# Design review: a nanobody against an Anaerosporobacter rhodanese-related sulfurtransferase

Target sulfurtransferase: MTFYGIKYNRMVGDIMCFETISAKALNTYMQSSSYILIDLRDYADYRRGHIPTARSIPYDDLMNNINQLDKGKKYILYCDRGSMSMLMSKELCTLGYSVINIYGGIHAYRGVLER

Starting nanobody: QVQLQESGGGLVQAGGSLRLSCAVSGSIFRVYNMGWYRQAPGKQREFVASISDSGNTNYRDSVKGRFTISRDNAKNTVYLQMNSLKPEDTAVYYCNALVTLRSEGPVYRFYWGQGTQVTVSS

Predicted structure:
């Protein structure tokens, strides 16, 4: 047990407890389950164009209120290039949230954006 | 714009009970998660309890079984029933809510109340 569950915080940090998907796979995931898509960029970037259906919750706002998401929901997170969403995914996953990260963020997304 | 107003704090003896309330008002389209945080002097603000718009709750381990969070969606109000209070529960309690505004679409904002003092004496 210690080998698989040891250093629970370190194991979660070293072993990703969240899935990372390509931007190409996003539509398949959104169609297969009731995922909530979160755009972690600032509000100005969100308004200039965001992935369809995304909710705007900037990284710092969410991090300062990290226990305020509904644990009964499933989330997909993205930022500009994927690094901030990876960090947030780790924090949320550690708290027991069901989360998925988009590799490469919105810059890897090839579909039509909403405003 | 959006205001959160806490009430129900005060001085109580150990083992006693208090009920906190927090009403959310303003130009709100929808209130999502609501919750309570607390901050004792010289310490970091810490999570106490939250309740989603679906009714899912979460509690800090040290208050589980003693505190109960509930909400009244018609009034956009969250409550914290605090039973079996201990001196270590002494803190300023802050209400927090995740909301969307009528004018902003799916832009989610967190708002904080100003806090209400809870003091538990031995």
């Amino acid at each position: 047990m210690t080998f698989y569950g040891i250093k629970y915080n370190r194991m979660v940090g070293d072993i990703m407890c969240f899935e990372t998907i390509s931007a190409k796979a996003l539509n398949t995931y959104m169609q297969s389950s009731s995922y909530i898509l979160i755009d972690l960029r600032d509000y100005a970037d969100y308004r200039r164009g965001h992935i369809p259906t995304a909710r705007s919750i900037p990284y710092d706002d969410l991090m300062n209120n990290i226990n305020q998401l509904d644990k009964g929901k499933k989330y997909i997170l993205y930022c500009d290039r994927g690094s901030m969403s990876m960090l947030m995914s780790k924090e949320l996953c550690t708290l027991g949230y069901s989360v998925i990260n988009i590799y490469g963020g919105i810059h890897a997304y090839r579909g039509v954006l909403e405003r | 714009q959006v205001q959160l107003q806490e009430s129900g704090g005060g001085l109580v003896q150990a083992g006693g009970s208090l009920r906190l309330s927090c009403a959310v008002s303003g130009s709100i389209f929808r209130v999502y998660n609501m919750g309570w945080y607390r901050q004792a002097p010289g310490k970091q603000r810490e999570f106490v309890a939250s309740i989603s718009d679906s009714g899912n709750t979460n509690y800090r381990d040290s208050v589980k079984g003693r505190f109960t969070i509930s909400r009244d969606n018609a009034k956009n109000t969250v409550y914290l029933q605090m039973n079996s209070l201990k001196p270590e529960d002494t803190a300023v309690y802050y209400c927090n809510a995740l909301v969307t505004l009528r004018s902003e679409g799916p832009v989610y904002r967190f708002y904080w109340g100003q806090g209400t003092q809870v003091t538990v004496s031995s």

The site centres on two stretches of the target, R55 to I57 and D61 to K71, with Y43 and Y46 on a nearby helix. The binder's CDR3 pairs its backbone with target S56 and lays aromatic side chains alongside. Binder N33, Y37 and N96 gather around target Q68, while CDR2 hydrogen-bonds to target D70.

Residues are numbered sequentially along each chain, not by an antibody scheme. Nothing here has been assayed: the structures and all effects on binding are a model's predictions. Each step is compared with the reference, the best design up to that point.

## Around target Q68 and the CDR3 aromatics

Step 1 makes G35R in CDR1, and the variant is predicted to bind far more weakly. Binder G35 only grazes target Q68, and with arginine there the model cannot place the nanobody reliably. The likely difficulty is room, since a long, charged side chain now occupies a position that had none.

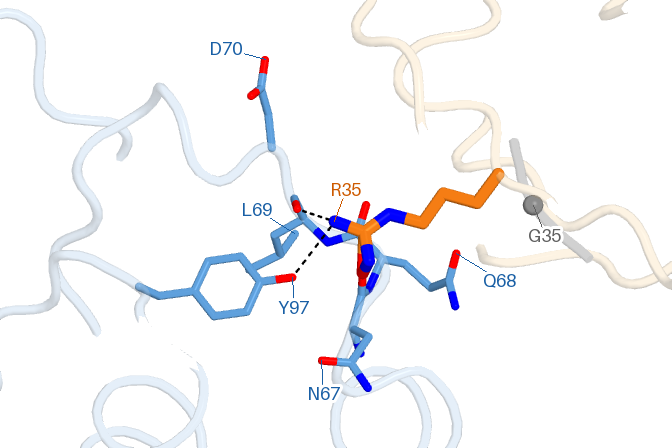
G35R near target N67, Q68, L69 and D70, with the old side chain in gray, the new one in orange and target residues in blue. Throughout, dashed lines are the polar contacts of just the one model drawn; the discussion ignores those that don't recur across predictions.

Step 2 tries G35L, which is predicted to diminish binding sharply. The glancing contact with target Q68 again gives way to an uncertain complex. Because leucine is neutral, the two results together point to bulk more than charge.

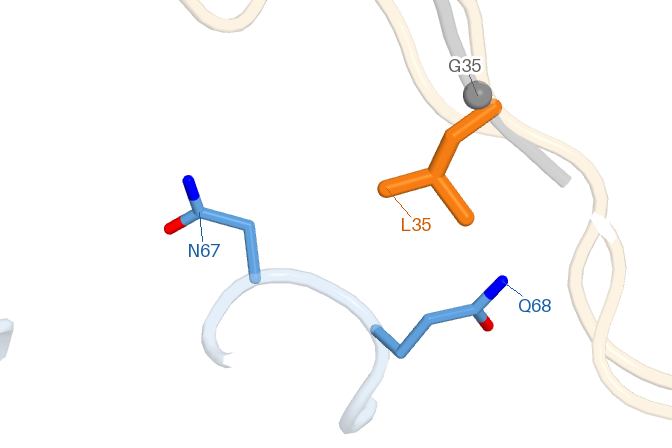
G35L beside target N67 and Q68.

Step 3 combines G35S, S50D, S52D and F110L, giving a much poorer predicted binder. In the reference, CDR2's S50 hydrogen-bonds to the backbone of target N67, and S52 to target D70. The variant has no dependable pose. Two new carboxylates near D70 could be repelled, but their effect cannot be separated from that of the other substitutions.

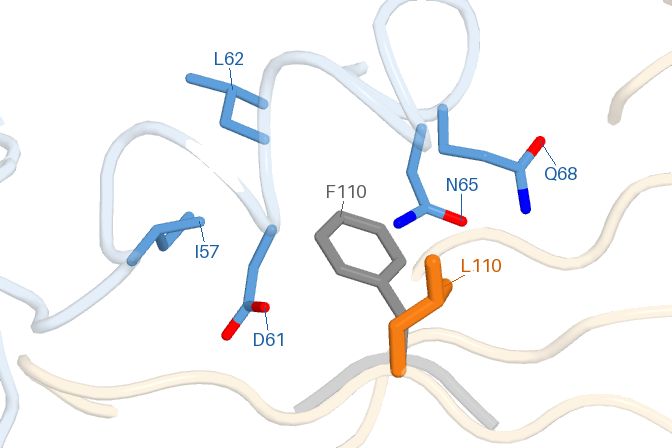
F110L among target I57, D61, L62, N65 and Q68, with the variant laid onto the reference pose.

With Y32V, S52T, Y108S and F110Q, step 4 is far less likely to bind, by the model. Binder Y108 had rested against target R55 and I57, and F110 against target D61, L62, N65 and Q68, whereas Y32 had no lasting contact. No clear binding mode remains, plausibly because both CDR3 rings give way to polar side chains.

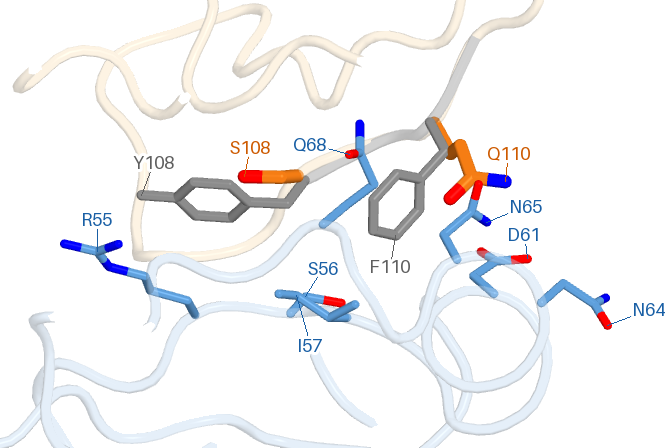
F110Q and Y108S overlaid on the reference pose, near target R55, I57, D61 and Q68.

## CDR3 along target R55 to I57

Step 5, P106Y in CDR3, leaves predicted binding about unchanged. Tyrosine keeps the main-chain hydrogen bond with target S56 and adds contact with target Y46. The position evidently accepts a large ring, but the added contact brings no clear benefit, and proline stays.

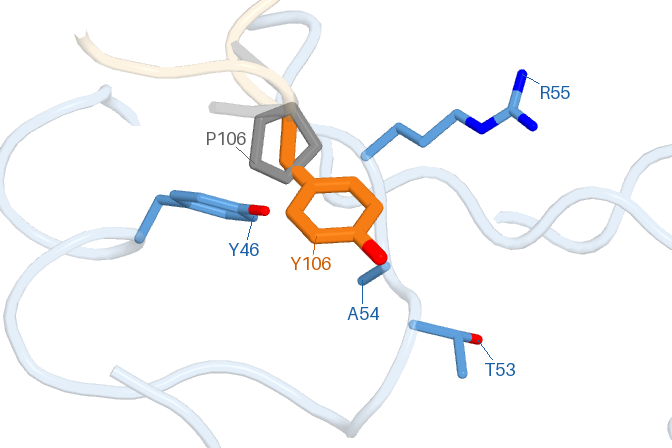
P106Y with target Y46, T53, A54 and R55.

Step 6 introduces N33Y, N58W, R109V and F110L, and is predicted to bind much more weakly. Binder N33 had hydrogen-bonded to the backbone of target Q68, N58 had leaned on target K71, and R109 had skimmed target Y43. The model settles on no arrangement for the variant. Crowding by the new aromatics and loss of the F110 ring are both possible causes.

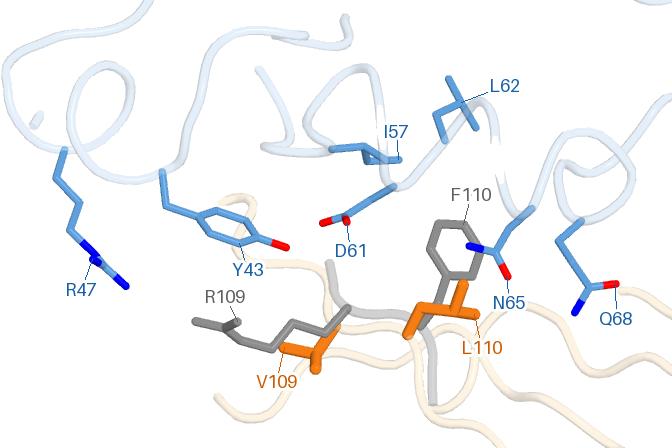
F110L and R109V overlaid on the reference pose, with target Y43, R47, I57, L62 and Q68.

Step 7 shortens a CDR3 side chain with E104D and is predicted to diminish binding. Neither acid holds a steady contact with the target, although binder V107 loses its contact with target Y46. A change in loop shape is conceivable, but the contacts at 104 do not explain the result.

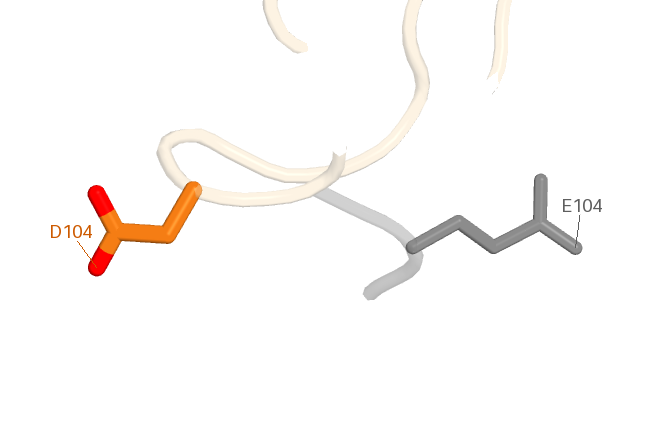
E104D, with the old binder laid onto the new pose and no target residue near enough to draw.

Step 8 makes F110H alone, yielding a far poorer predicted binder. Phenylalanine had covered target L62 and its neighbours D61, N65 and Q68; with histidine, the complex is no longer well defined. This patch appears to need a hydrophobic face that a smaller, more polar ring cannot supply.

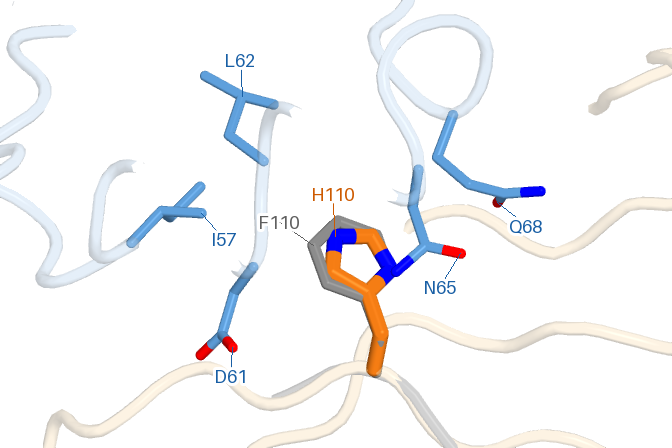
F110H among target I57, D61, L62, N65 and Q68.

Step 9 makes Y108W, which is predicted to boost binding. Tryptophan gives up tyrosine's hydrogen bond to target R55, but still lies against R55 and I57, keeps the backbone pairing with S56, and reaches target I36 and L69. The broader hydrophobic contact seems to outweigh both the lost bond and binder V107's separation from target Y46. This design becomes the reference.

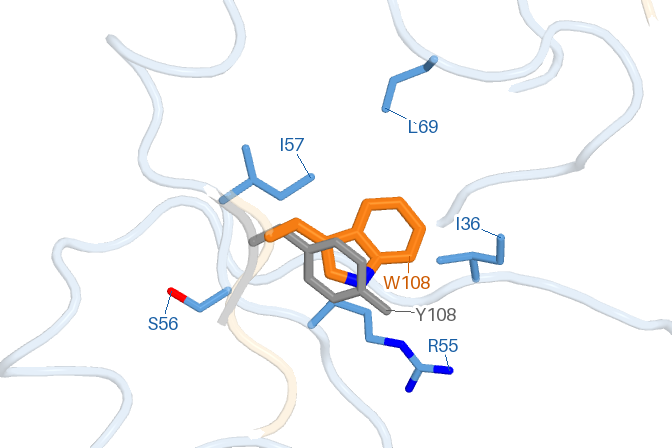
Y108W with target I36, R55, S56, I57 and L69.

Step 10 adds P106L, and the design is predicted to bind more tightly. In the W108 reference, proline touches target Y46; leucine instead lies against target R55, preserving the backbone bond to S56. Arginine's stem offers a nonpolar surface, which may explain why leucine helps where tyrosine's contact with Y46, in the earlier background, did not. L106 is carried forward with W108.

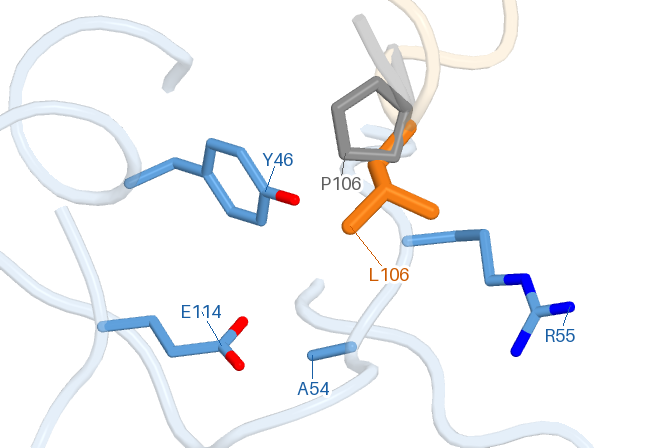
P106L with target Y46, A54, R55 and E114.

## The polar contacts at target N65, Q68 and D70, and adjoining CDR3

Step 11 places S52L in CDR2 and is predicted to diminish binding greatly. Leucine still touches target D70 but cannot replace serine's hydrogen bond. Binder N56 also loses its bond to D70, N33 its contact with that residue, and Y37 the bond it makes to target Q68 in this reference. A nonpolar group against the carboxylate seems to unsettle the surrounding polar network.

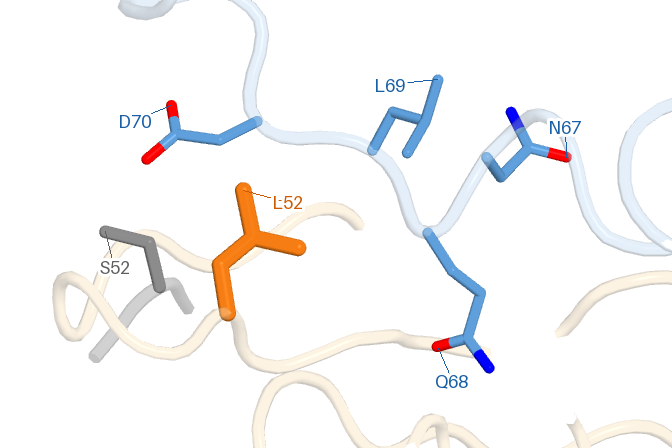
S52L beside target N67, Q68, L69 and D70.

Step 12 changes CDR3 with A97D, L106Y, V107F and R109I; by the model, it is much less likely to bind. Binder A97 had sat at the edge of target Q68, L106 against target R55, and V107 against target Y43 and S56. The variant's placement is uncertain. A charge at 97 or extra bulk at 107 might distort the loop, though neither is tested alone.

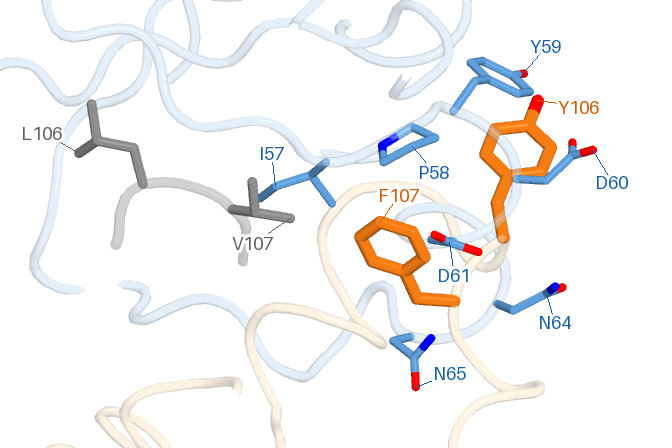
L106Y and V107F overlaid on the reference pose, with target I57, P58, Y59, D60 and D61.

Step 13 brings N56I, N96Q, A97V and L106R, and the result is a much poorer predicted binder. Binder R106 gains a salt bridge to target E114 and a hydrogen bond to target H50. However, binder I56 cannot hydrogen-bond to target D70, and Q96 keeps its side-chain bonds to target N65 and Q68 but loses the backbone bond. The bond from binder Y37 to Q68 also goes. The new contacts apparently fail to offset such losses.

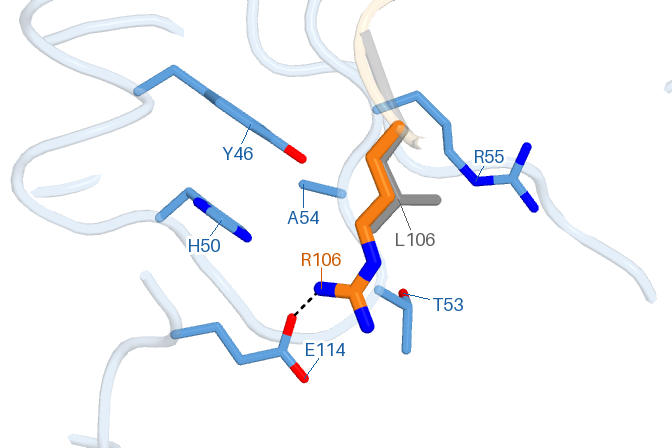
L106R with target Y46, H50, T53, R55 and E114.

In step 14, the S52E variant is predicted to bind far more weakly. Glutamate reaches the backbone of target K71, but replaces serine's hydrogen bond to target D70 with a close approach of like charges. Binder N33 and Y37 lose the same contacts as in step 11. Repulsion and size probably both contribute, despite new contacts from binder R109 to target S56 and P58.

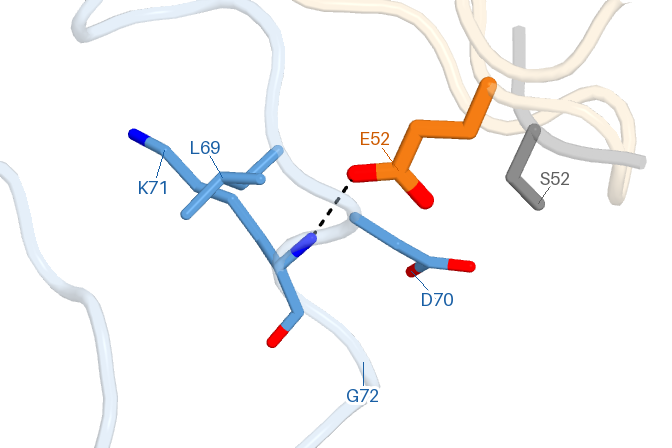
S52E beside target L69, D70, K71 and G72.

Step 15 combines N33Y, N56Y, N96G and L106D, which together are predicted to diminish binding severely. The three asparagines had supplied hydrogen bonds to target N65, Q68 and D70, and leucine had covered target R55. No trustworthy pose emerges. Removing so much of the polar network is a reasonable explanation, without singling out one position.

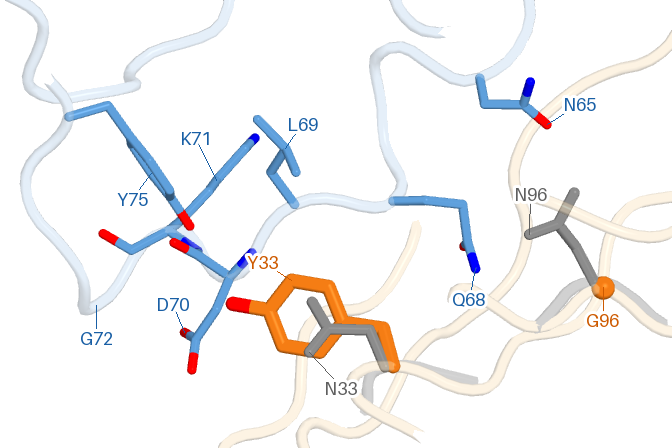
N33Y and N96G overlaid on the reference pose, near target N65, Q68, L69 and D70.

Step 16, with M34I, N56K, N96D and L106Y, is far less likely to bind according to the model. Lysine at 56 could in principle pair with target D70, but there is no reliable complex to support that idea. Aspartate at 96 lacks the amide donor that asparagine offers target N65 and Q68, which is one possible cause among several.

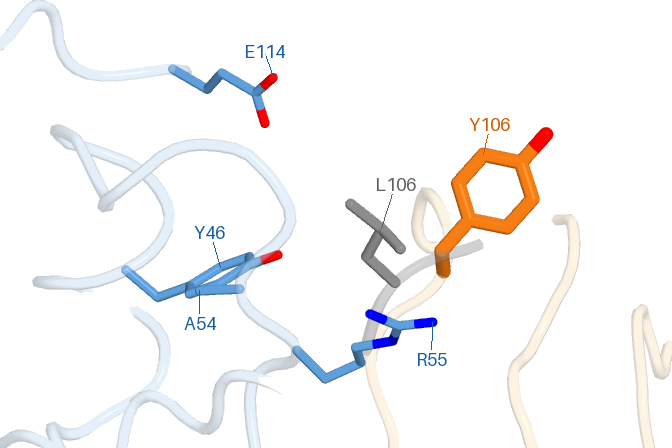
L106Y overlaid on the reference pose, with target Y46, A54, R55 and E114.

Step 17 isolates position 96, at the base of CDR3, with N96E, and gives a far poorer predicted binder. Glutamate retains a hydrogen bond to target Q68, but the bond to target N65 and the backbone bond to Q68 disappear. The nanobody shifts, and binder V107 leaves target S56. The position seems to need a short, neutral amide, consistent with the variants carrying glutamine, glycine or aspartate.

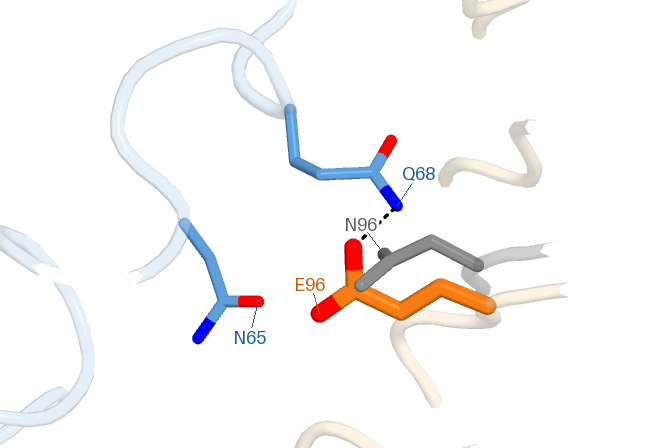
N96E with target N65 and Q68.

Step 18 tries S52R, and the design is predicted to bind much more weakly. Arginine forms a salt bridge with target D70, yet binder N33 again parts from D70 and Y37 loses its bond to target Q68. Nonpolar, acidic and basic replacements now share these losses. Their common feature is size, suggesting that even a complementary charge cannot make up for crowding here.

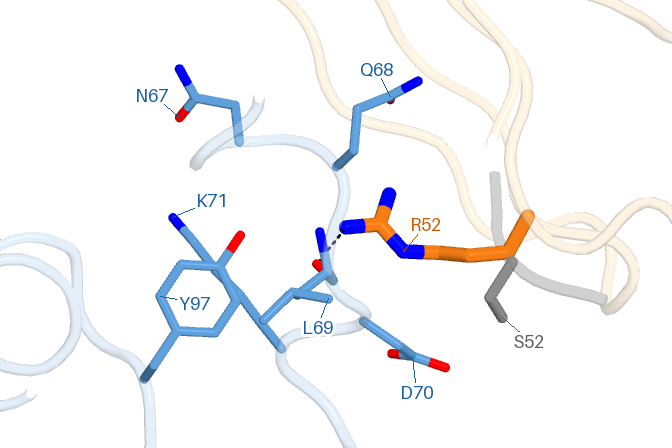
S52R near target N67, Q68, L69, D70 and K71.

## CDR1 and CDR3 outside the contact surface

Step 19 makes I28D, R30I, T100S and R102V, which together are predicted to boost binding. None of these positions contacts the target steadily, before or after. Elsewhere, binder V107 regains target Y46, while N33 loses target D70 and W108 loses target L69. The contacts offer no clear explanation; altered loop conformation or the lower net charge may play a part. All four substitutions are kept.

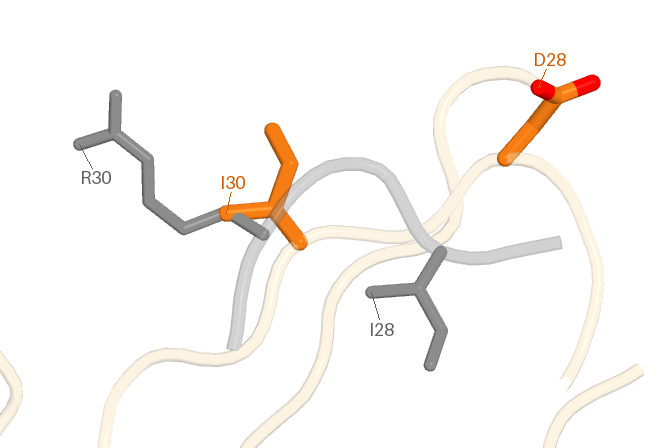
I28D and R30I, with the old binder laid onto the new pose and no target residue near enough to draw.

## The whole interface

The best design overall comes from step 19: QVQLQESGGGLVQAGGSLRLSCAVSGSDFIVYNMGWYRQAPGKQREFVASISDSGNTNYRDSVKGRFTISRDNAKNTVYLQMNSLKPEDTAVYYCNALVSLVSEGLVWRFYWGQGTQVTVSS

It carries I28D, R30I, T100S, R102V, P106L and Y108W. It is predicted to bind far more tightly than the starting nanobody, and the model is confident in its interface.

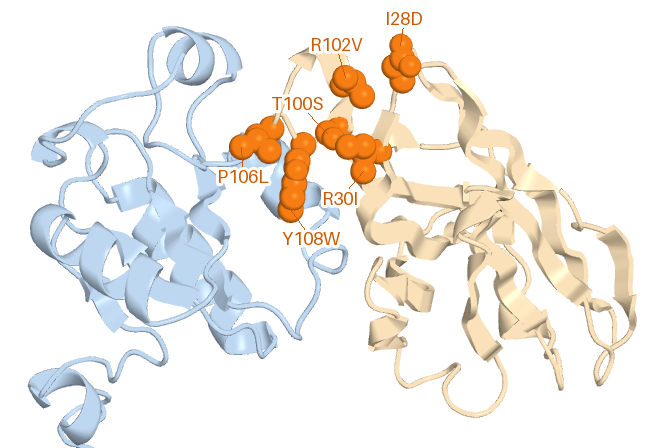
The final complex, with the target in pale blue, the binder in pale orange and side chains that differ from the start as orange spheres.

The predictions favor a CDR3 that pairs its backbone with target S56 through positions 106 and 108 and covers the adjacent surface with hydrophobic side chains. Leucine at 106 suits target T53 and R55, valine at 107 meets target Y43 and Y46, and tryptophan at 108 spans target I36, R55 and I57. Phenylalanine at 110 is worth preserving against target I57, L62 and their neighbours, since even histidine is poorly tolerated.

Around target N65, Q68 and D70, the predictions favor small, neutral hydrogen-bonding residues. The evidence is most direct for binder S52 and N96. Binder N33 and N56 belong to the same network, but are changed only alongside other positions.

The substitutions to avoid, by the model, are bulky residues at 35 or 52, an acid at 96 and a polar replacement at 110. A new salt bridge is not reason enough to accept a change that disturbs neighbouring hydrogen bonds. Loop positions outside the contact surface can move predicted binding in either direction, so they deserve checking even when a substitution looks conservative.